# A nanobody against glucan endo-1,3-beta-glucosidase 12

The starting design is a nanobody whose three CDR loops, with some framework support, lie across a patch of helix and loop on Acorus glucan endo-1,3-beta-glucosidase 12.

Target sequence: MEHHGAMVLVMFTLLCISINLNNCYADGQWCISNPNASDDVLQKGIDWACGVGGADCSAIQPNQPCYEPNTVADHASYAFNSYWQKNKKQGATCDFSGAAQQVSNDPSHGDCKFQSDP

Starting nanobody: QVQLQESGGGLVQAGGSLRLSCAASGNISDLDVVGWYRQAPGKERELVASILGVNPTGYADSVKGRFTISRDNAKNTVYLQMNSLKPEDTAVYYCAALSLRSILGRKLGEKDFEYWGQGTQVTVSS

Numbering runs sequentially along each chain and follows no antibody scheme. The binder's Val33, Leu52 and Pro56 rest on target Trp48, while its Leu47, Leu108 and Phe113 gather around target Val52. All structures and binding outcomes here are computed, and none has been measured. Each variant is built on the incumbent, the best design so far, and compared with it.

## 1. S50V and G105S

The S50V/G105S variant is predicted to bind far worse and has no reliable pose. In the incumbent, the binder's CDR2 Ser50 hydrogen-bonds to target Trp48 and touches Val52, while the backbone of CDR3 Gly105 bonds to target Asp47. Valine lacks the hydroxyl and serine may constrain the loop, so either could be responsible.

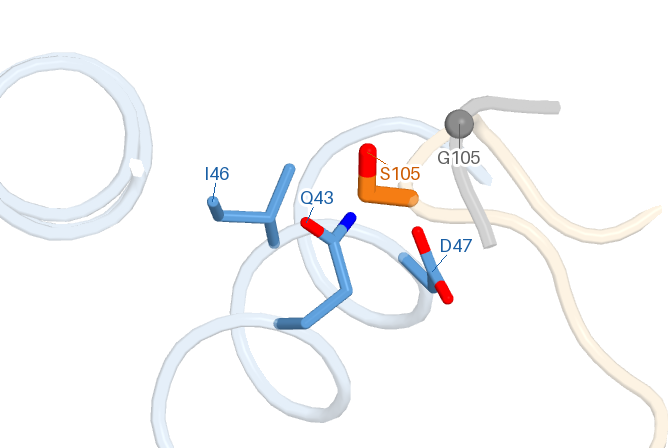
G105S overlaid on the earlier pose near target Gln43, Ile46 and Asp47, with the old residue gray, the new orange and the target blue. Dashes in these pictures mark polar contacts in a single prediction; the text counts only contacts that most of the models share.

## 2. S50Q

What S50Q does is sharply reduce predicted binding, leaving the placement uncertain. Glutamine can hydrogen-bond, but is much longer than serine. The space beside target Trp48 and Val52 probably suits only a small side chain.

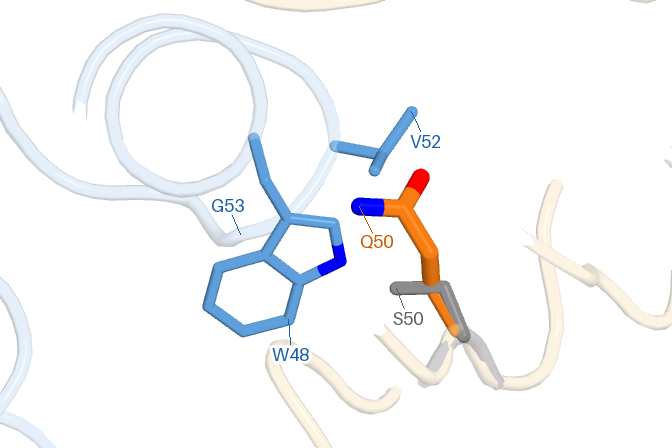
S50Q overlaid on the earlier pose, with target Trp48, Val52 and Gly53.

## 3. N55P

With N55P, predicted affinity falls far below the incumbent's, and no dependable complex emerges. The binder's CDR2 Asn55 hydrogen-bonds to target Asp95 and the backbone of Phe96 and Ser97, and its own backbone bonds to Ser97. Proline has neither a polar side chain nor a backbone NH, which likely dismantles this network.

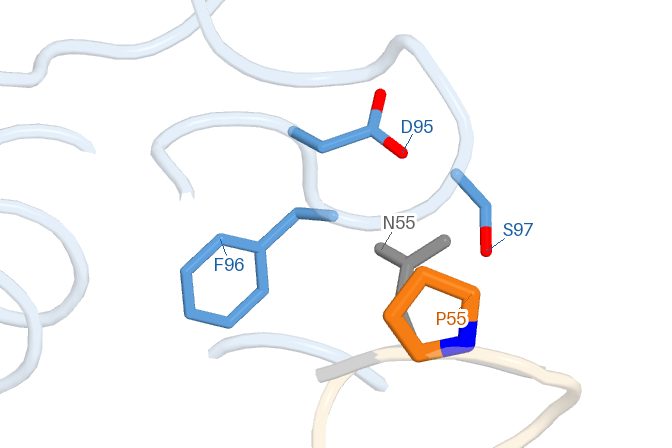
N55P beside target Asp95, Phe96 and Ser97.

## 4. N55V and I103T

The N55V/I103T variant is expected to bind much more weakly and cannot be placed with confidence. The binder's CDR3 Ile103 only grazes target Asp47, so suspicion falls on valine's inability to make Asn55's side-chain hydrogen bonds, though the pairing leaves this unproven.

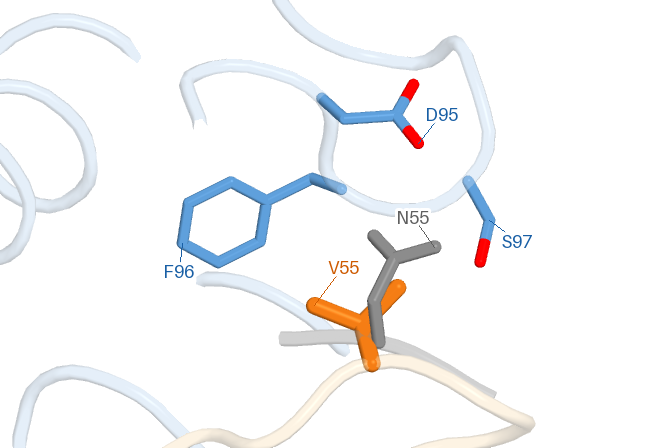
N55V overlaid on the earlier pose, with target Asp95, Phe96 and Ser97.

## 5. S50W and L52A

Together, S50W and L52A greatly reduce modelled binding and give no trustworthy pose. Both CDR2 positions contact target Trp48 in the incumbent. Tryptophan may overfill the serine's space, while alanine gives up much of the leucine's nonpolar surface.

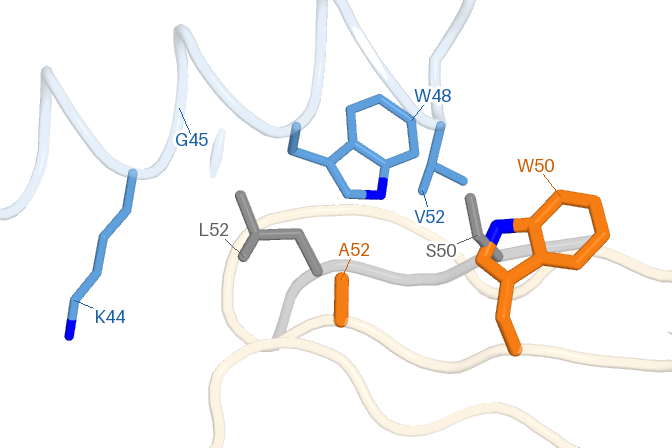
S50W and L52A with target Lys44, Gly45, Trp48 and Val52.

## 6. S50H and L100Y

For S50H with L100Y, predicted affinity is greatly diminished and the docking is unresolved. Histidine again enlarges binder position 50, and tyrosine replaces a CDR3 leucine lying against target Lys44. Crowding at position 50 could suffice, so little is learned about the tyrosine.

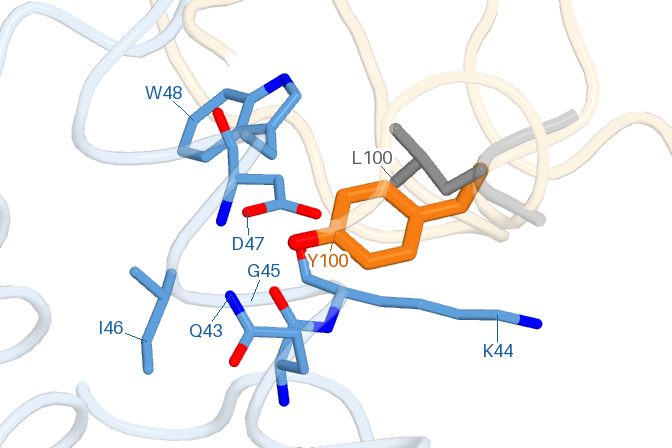
L100Y overlaid on the earlier pose, along target Gln43 through Trp48.

## 7. N55Q

The N55Q variant binds far worse in the prediction, with no convincing pose. Glutamine keeps the amide but adds a methylene. The hydrogen bonds to the target loop from Asp95 to Ser97 seem to need the right reach as well as polarity.

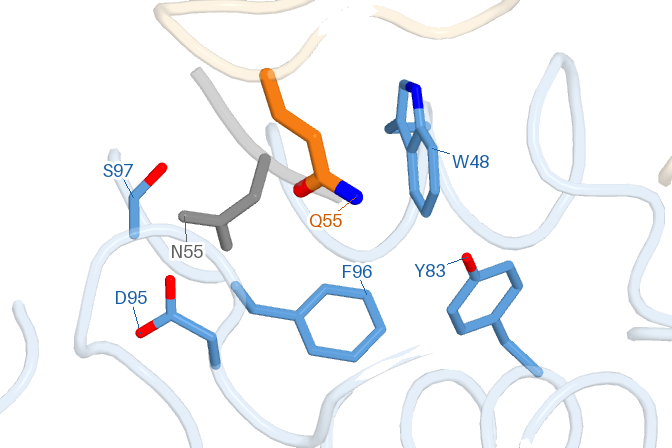
N55Q with target Trp48, Tyr83, Asp95, Phe96 and Ser97.

## 8. I51F and L52Q

The effect of I51F with L52Q is a steep drop in predicted binding and an uncertain pose. In CDR2, Ile51 only brushes target Trp48, whereas Leu52 presses against it. Glutamine may partner the ring poorly, or phenylalanine may distort the binder locally.

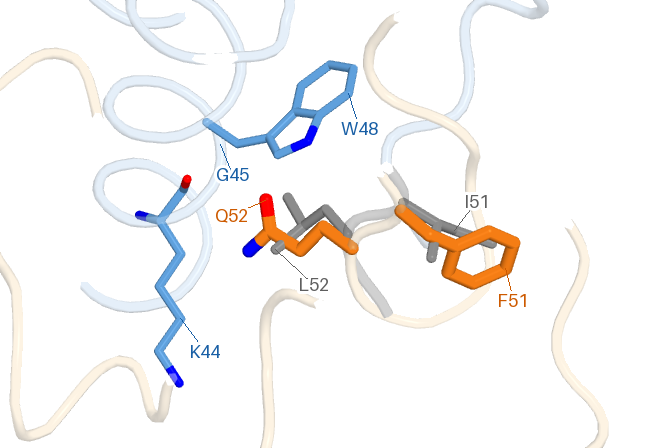
L52Q and I51F overlaid on the earlier pose, with target Lys44, Gly45 and Trp48.

## 9. L52Y and P56L

With L52Y and P56L, expected affinity is much lower and no placement is credible. The binder's CDR2 Pro56 nestles against target Trp48, Tyr83 and Phe96, with Leu52 also on Trp48. Both replacements are larger and may spoil this fit, but their effects cannot be separated.

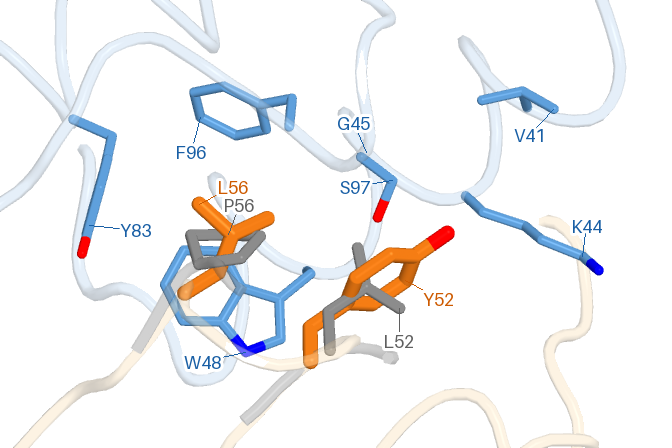
L52Y and P56L near target Lys44, Trp48, Tyr83 and Phe96.

## 10. N55D

The N55D variant is predicted to bind about equally, and the incumbent stays. Aspartate matches asparagine's shape and keeps the bonds to target Phe96 and Ser97. It loses the hydrogen bond to target Asp95, now a nearby like charge, but gains one to target Thr93. These changes plausibly cancel.

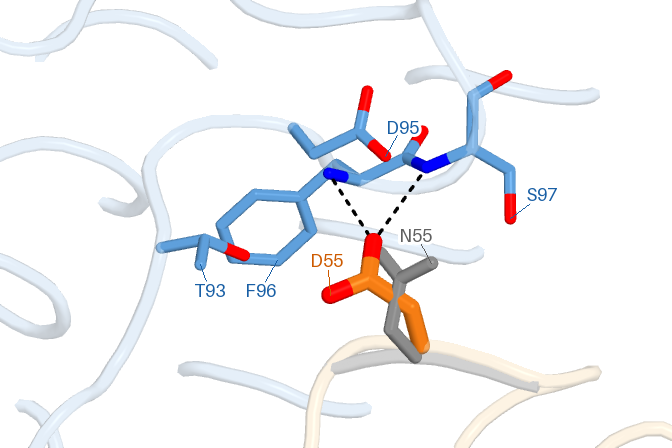
N55D with target Thr93, Asp95, Phe96 and Ser97.

## 11. D32P

What D32P does is weaken computed binding severely, leaving no reliable complex. The binder's CDR1 Asp32 lies against target Lys44 and forms a salt bridge with it. Proline removes the charge and restricts the backbone, and either could explain the loss.

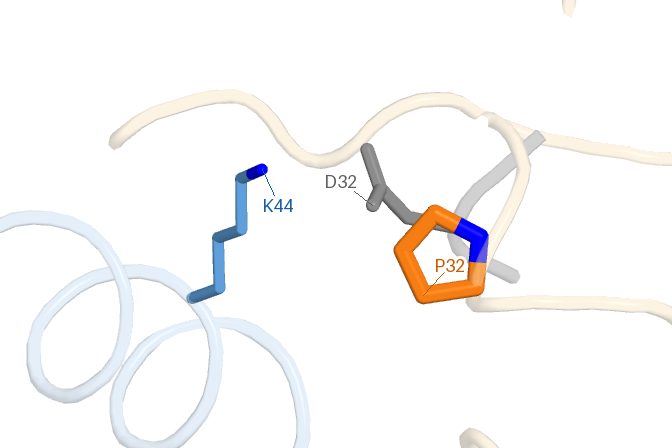
D32P beside target Lys44.

## 12. K107G

With K107G, predicted affinity improves, and the variant becomes the incumbent. CDR3 Lys107 rested on target Gly51, whereas glycine only skims target Asp47, Cys50 and Gly51. The gains appear elsewhere: binder Leu108 now packs against target Asp47 and makes a backbone-to-backbone hydrogen bond with it, and binder Ser50 bonds to the backbone of target Val52. Glycine's small size and flexibility may let the loop settle closer.

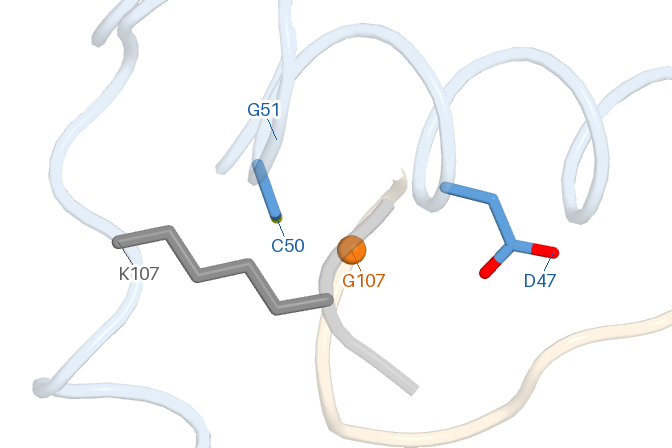
K107G with target Asp47, Cys50 and Gly51.

## 13. P56R

The P56R variant is predicted to bind far worse than the new incumbent, and its pose is unreliable. A long, charged arginine probably cannot replace proline's compact ring against target Trp48, Tyr83 and Phe96, and it may also loosen the CDR2 backbone.

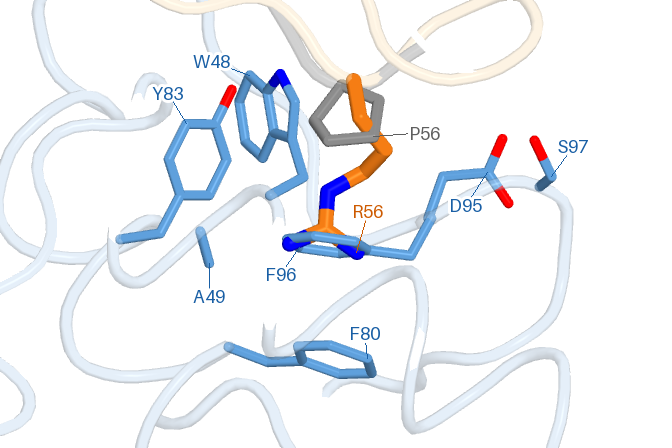
P56R overlaid on the earlier pose, near target Trp48, Tyr83 and Phe96.

## 14. G58A and G109K

Together, G58A and G109K boost predicted binding, and both are carried forward. CDR2 Gly58 scarcely reached target Trp48, but alanine's methyl packs against both Trp48 and Gly53. In CDR3, Gly109 grazed target Val52, and lysine makes no lasting contact. Hydrogen bonds from binder Ser50 to the target Val52 backbone and from framework Lys64 to target Asn87 disappear. The added packing is a plausible source of the gain, but neither mutation is tested alone.

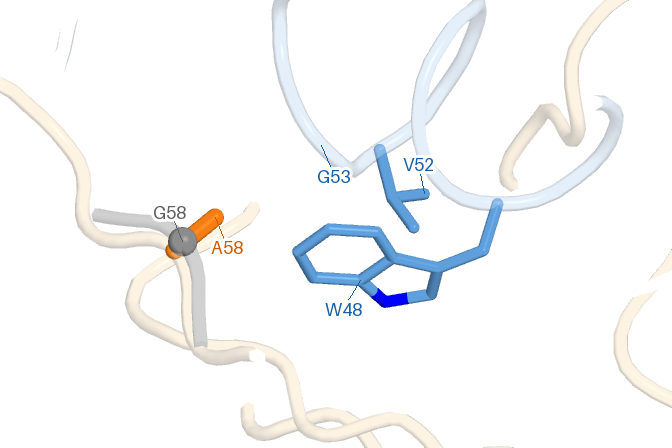
G58A with target Trp48, Val52 and Gly53.

## 15. L108V

For L108V, modelled affinity rises above the incumbent's, and the mutation is kept. This CDR3 valine retains leucine's packing and backbone hydrogen bonds with target Asp47 and Val52, but no longer touches Trp48. Its beta branching may steady the backbone, though the contacts themselves do not explain the gain.

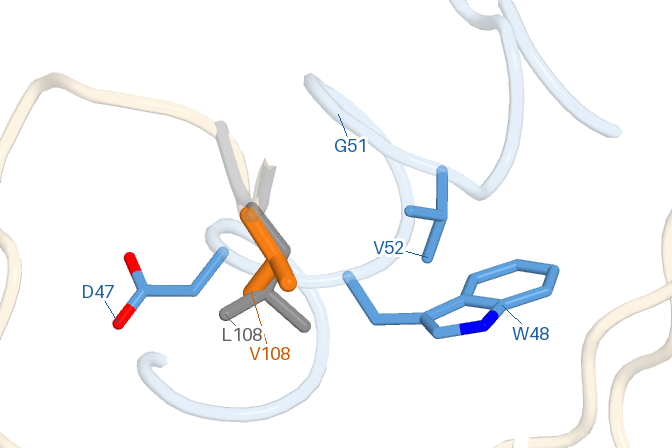
L108V with target Asp47, Trp48, Gly51 and Val52.

## What this target wants from a binder

The best design carries G58A, K107G, L108V and G109K. It has a confidently modelled interface, again including binder Ser50's bond to the target Val52 backbone, and is predicted to bind far better than the start.

Final nanobody: QVQLQESGGGLVQAGGSLRLSCAASGNISDLDVVGWYRQAPGKERELVASILGVNPTAYADSVKGRFTISRDNAKNTVYLQMNSLKPEDTAVYYCAALSLRSILGRGVKEKDFEYWGQGTQVTVSS

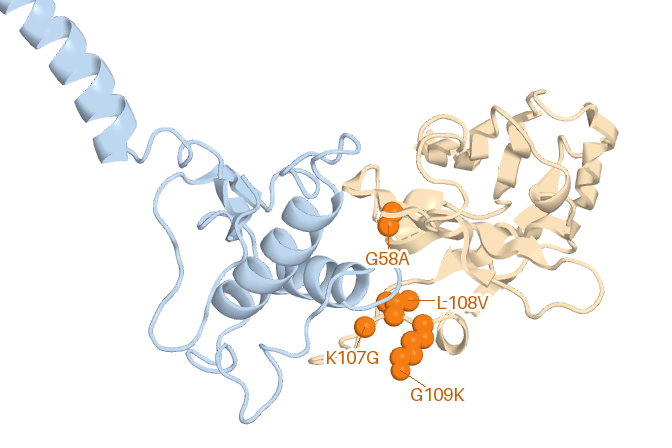
The final complex, with the target pale blue, the binder pale orange and the changed side chains as orange spheres.

The predictions favor close, mostly nonpolar packing around target Trp48 and Val52. The binder's Val33, Leu52, Pro56 and Ala58 cover the tryptophan, while its Leu47, Val108 and Phe113 meet the valine, with the small, polar Ser50 bonding to both. In CDR3, they favor glycine at 107 and valine at 108, whose backbone pairs with target Asp47 and Val52.

They also favor a short hydrogen-bonding side chain, asparagine or aspartate, at binder position 55, and keeping binder Asp32 opposite target Lys44. They argue against enlarging Ser50, lengthening position 55 or making it nonpolar, and putting arginine at 56 or proline at 32. Every replacement of binder Leu52 accompanies another mutation, so the case for keeping it is less certain.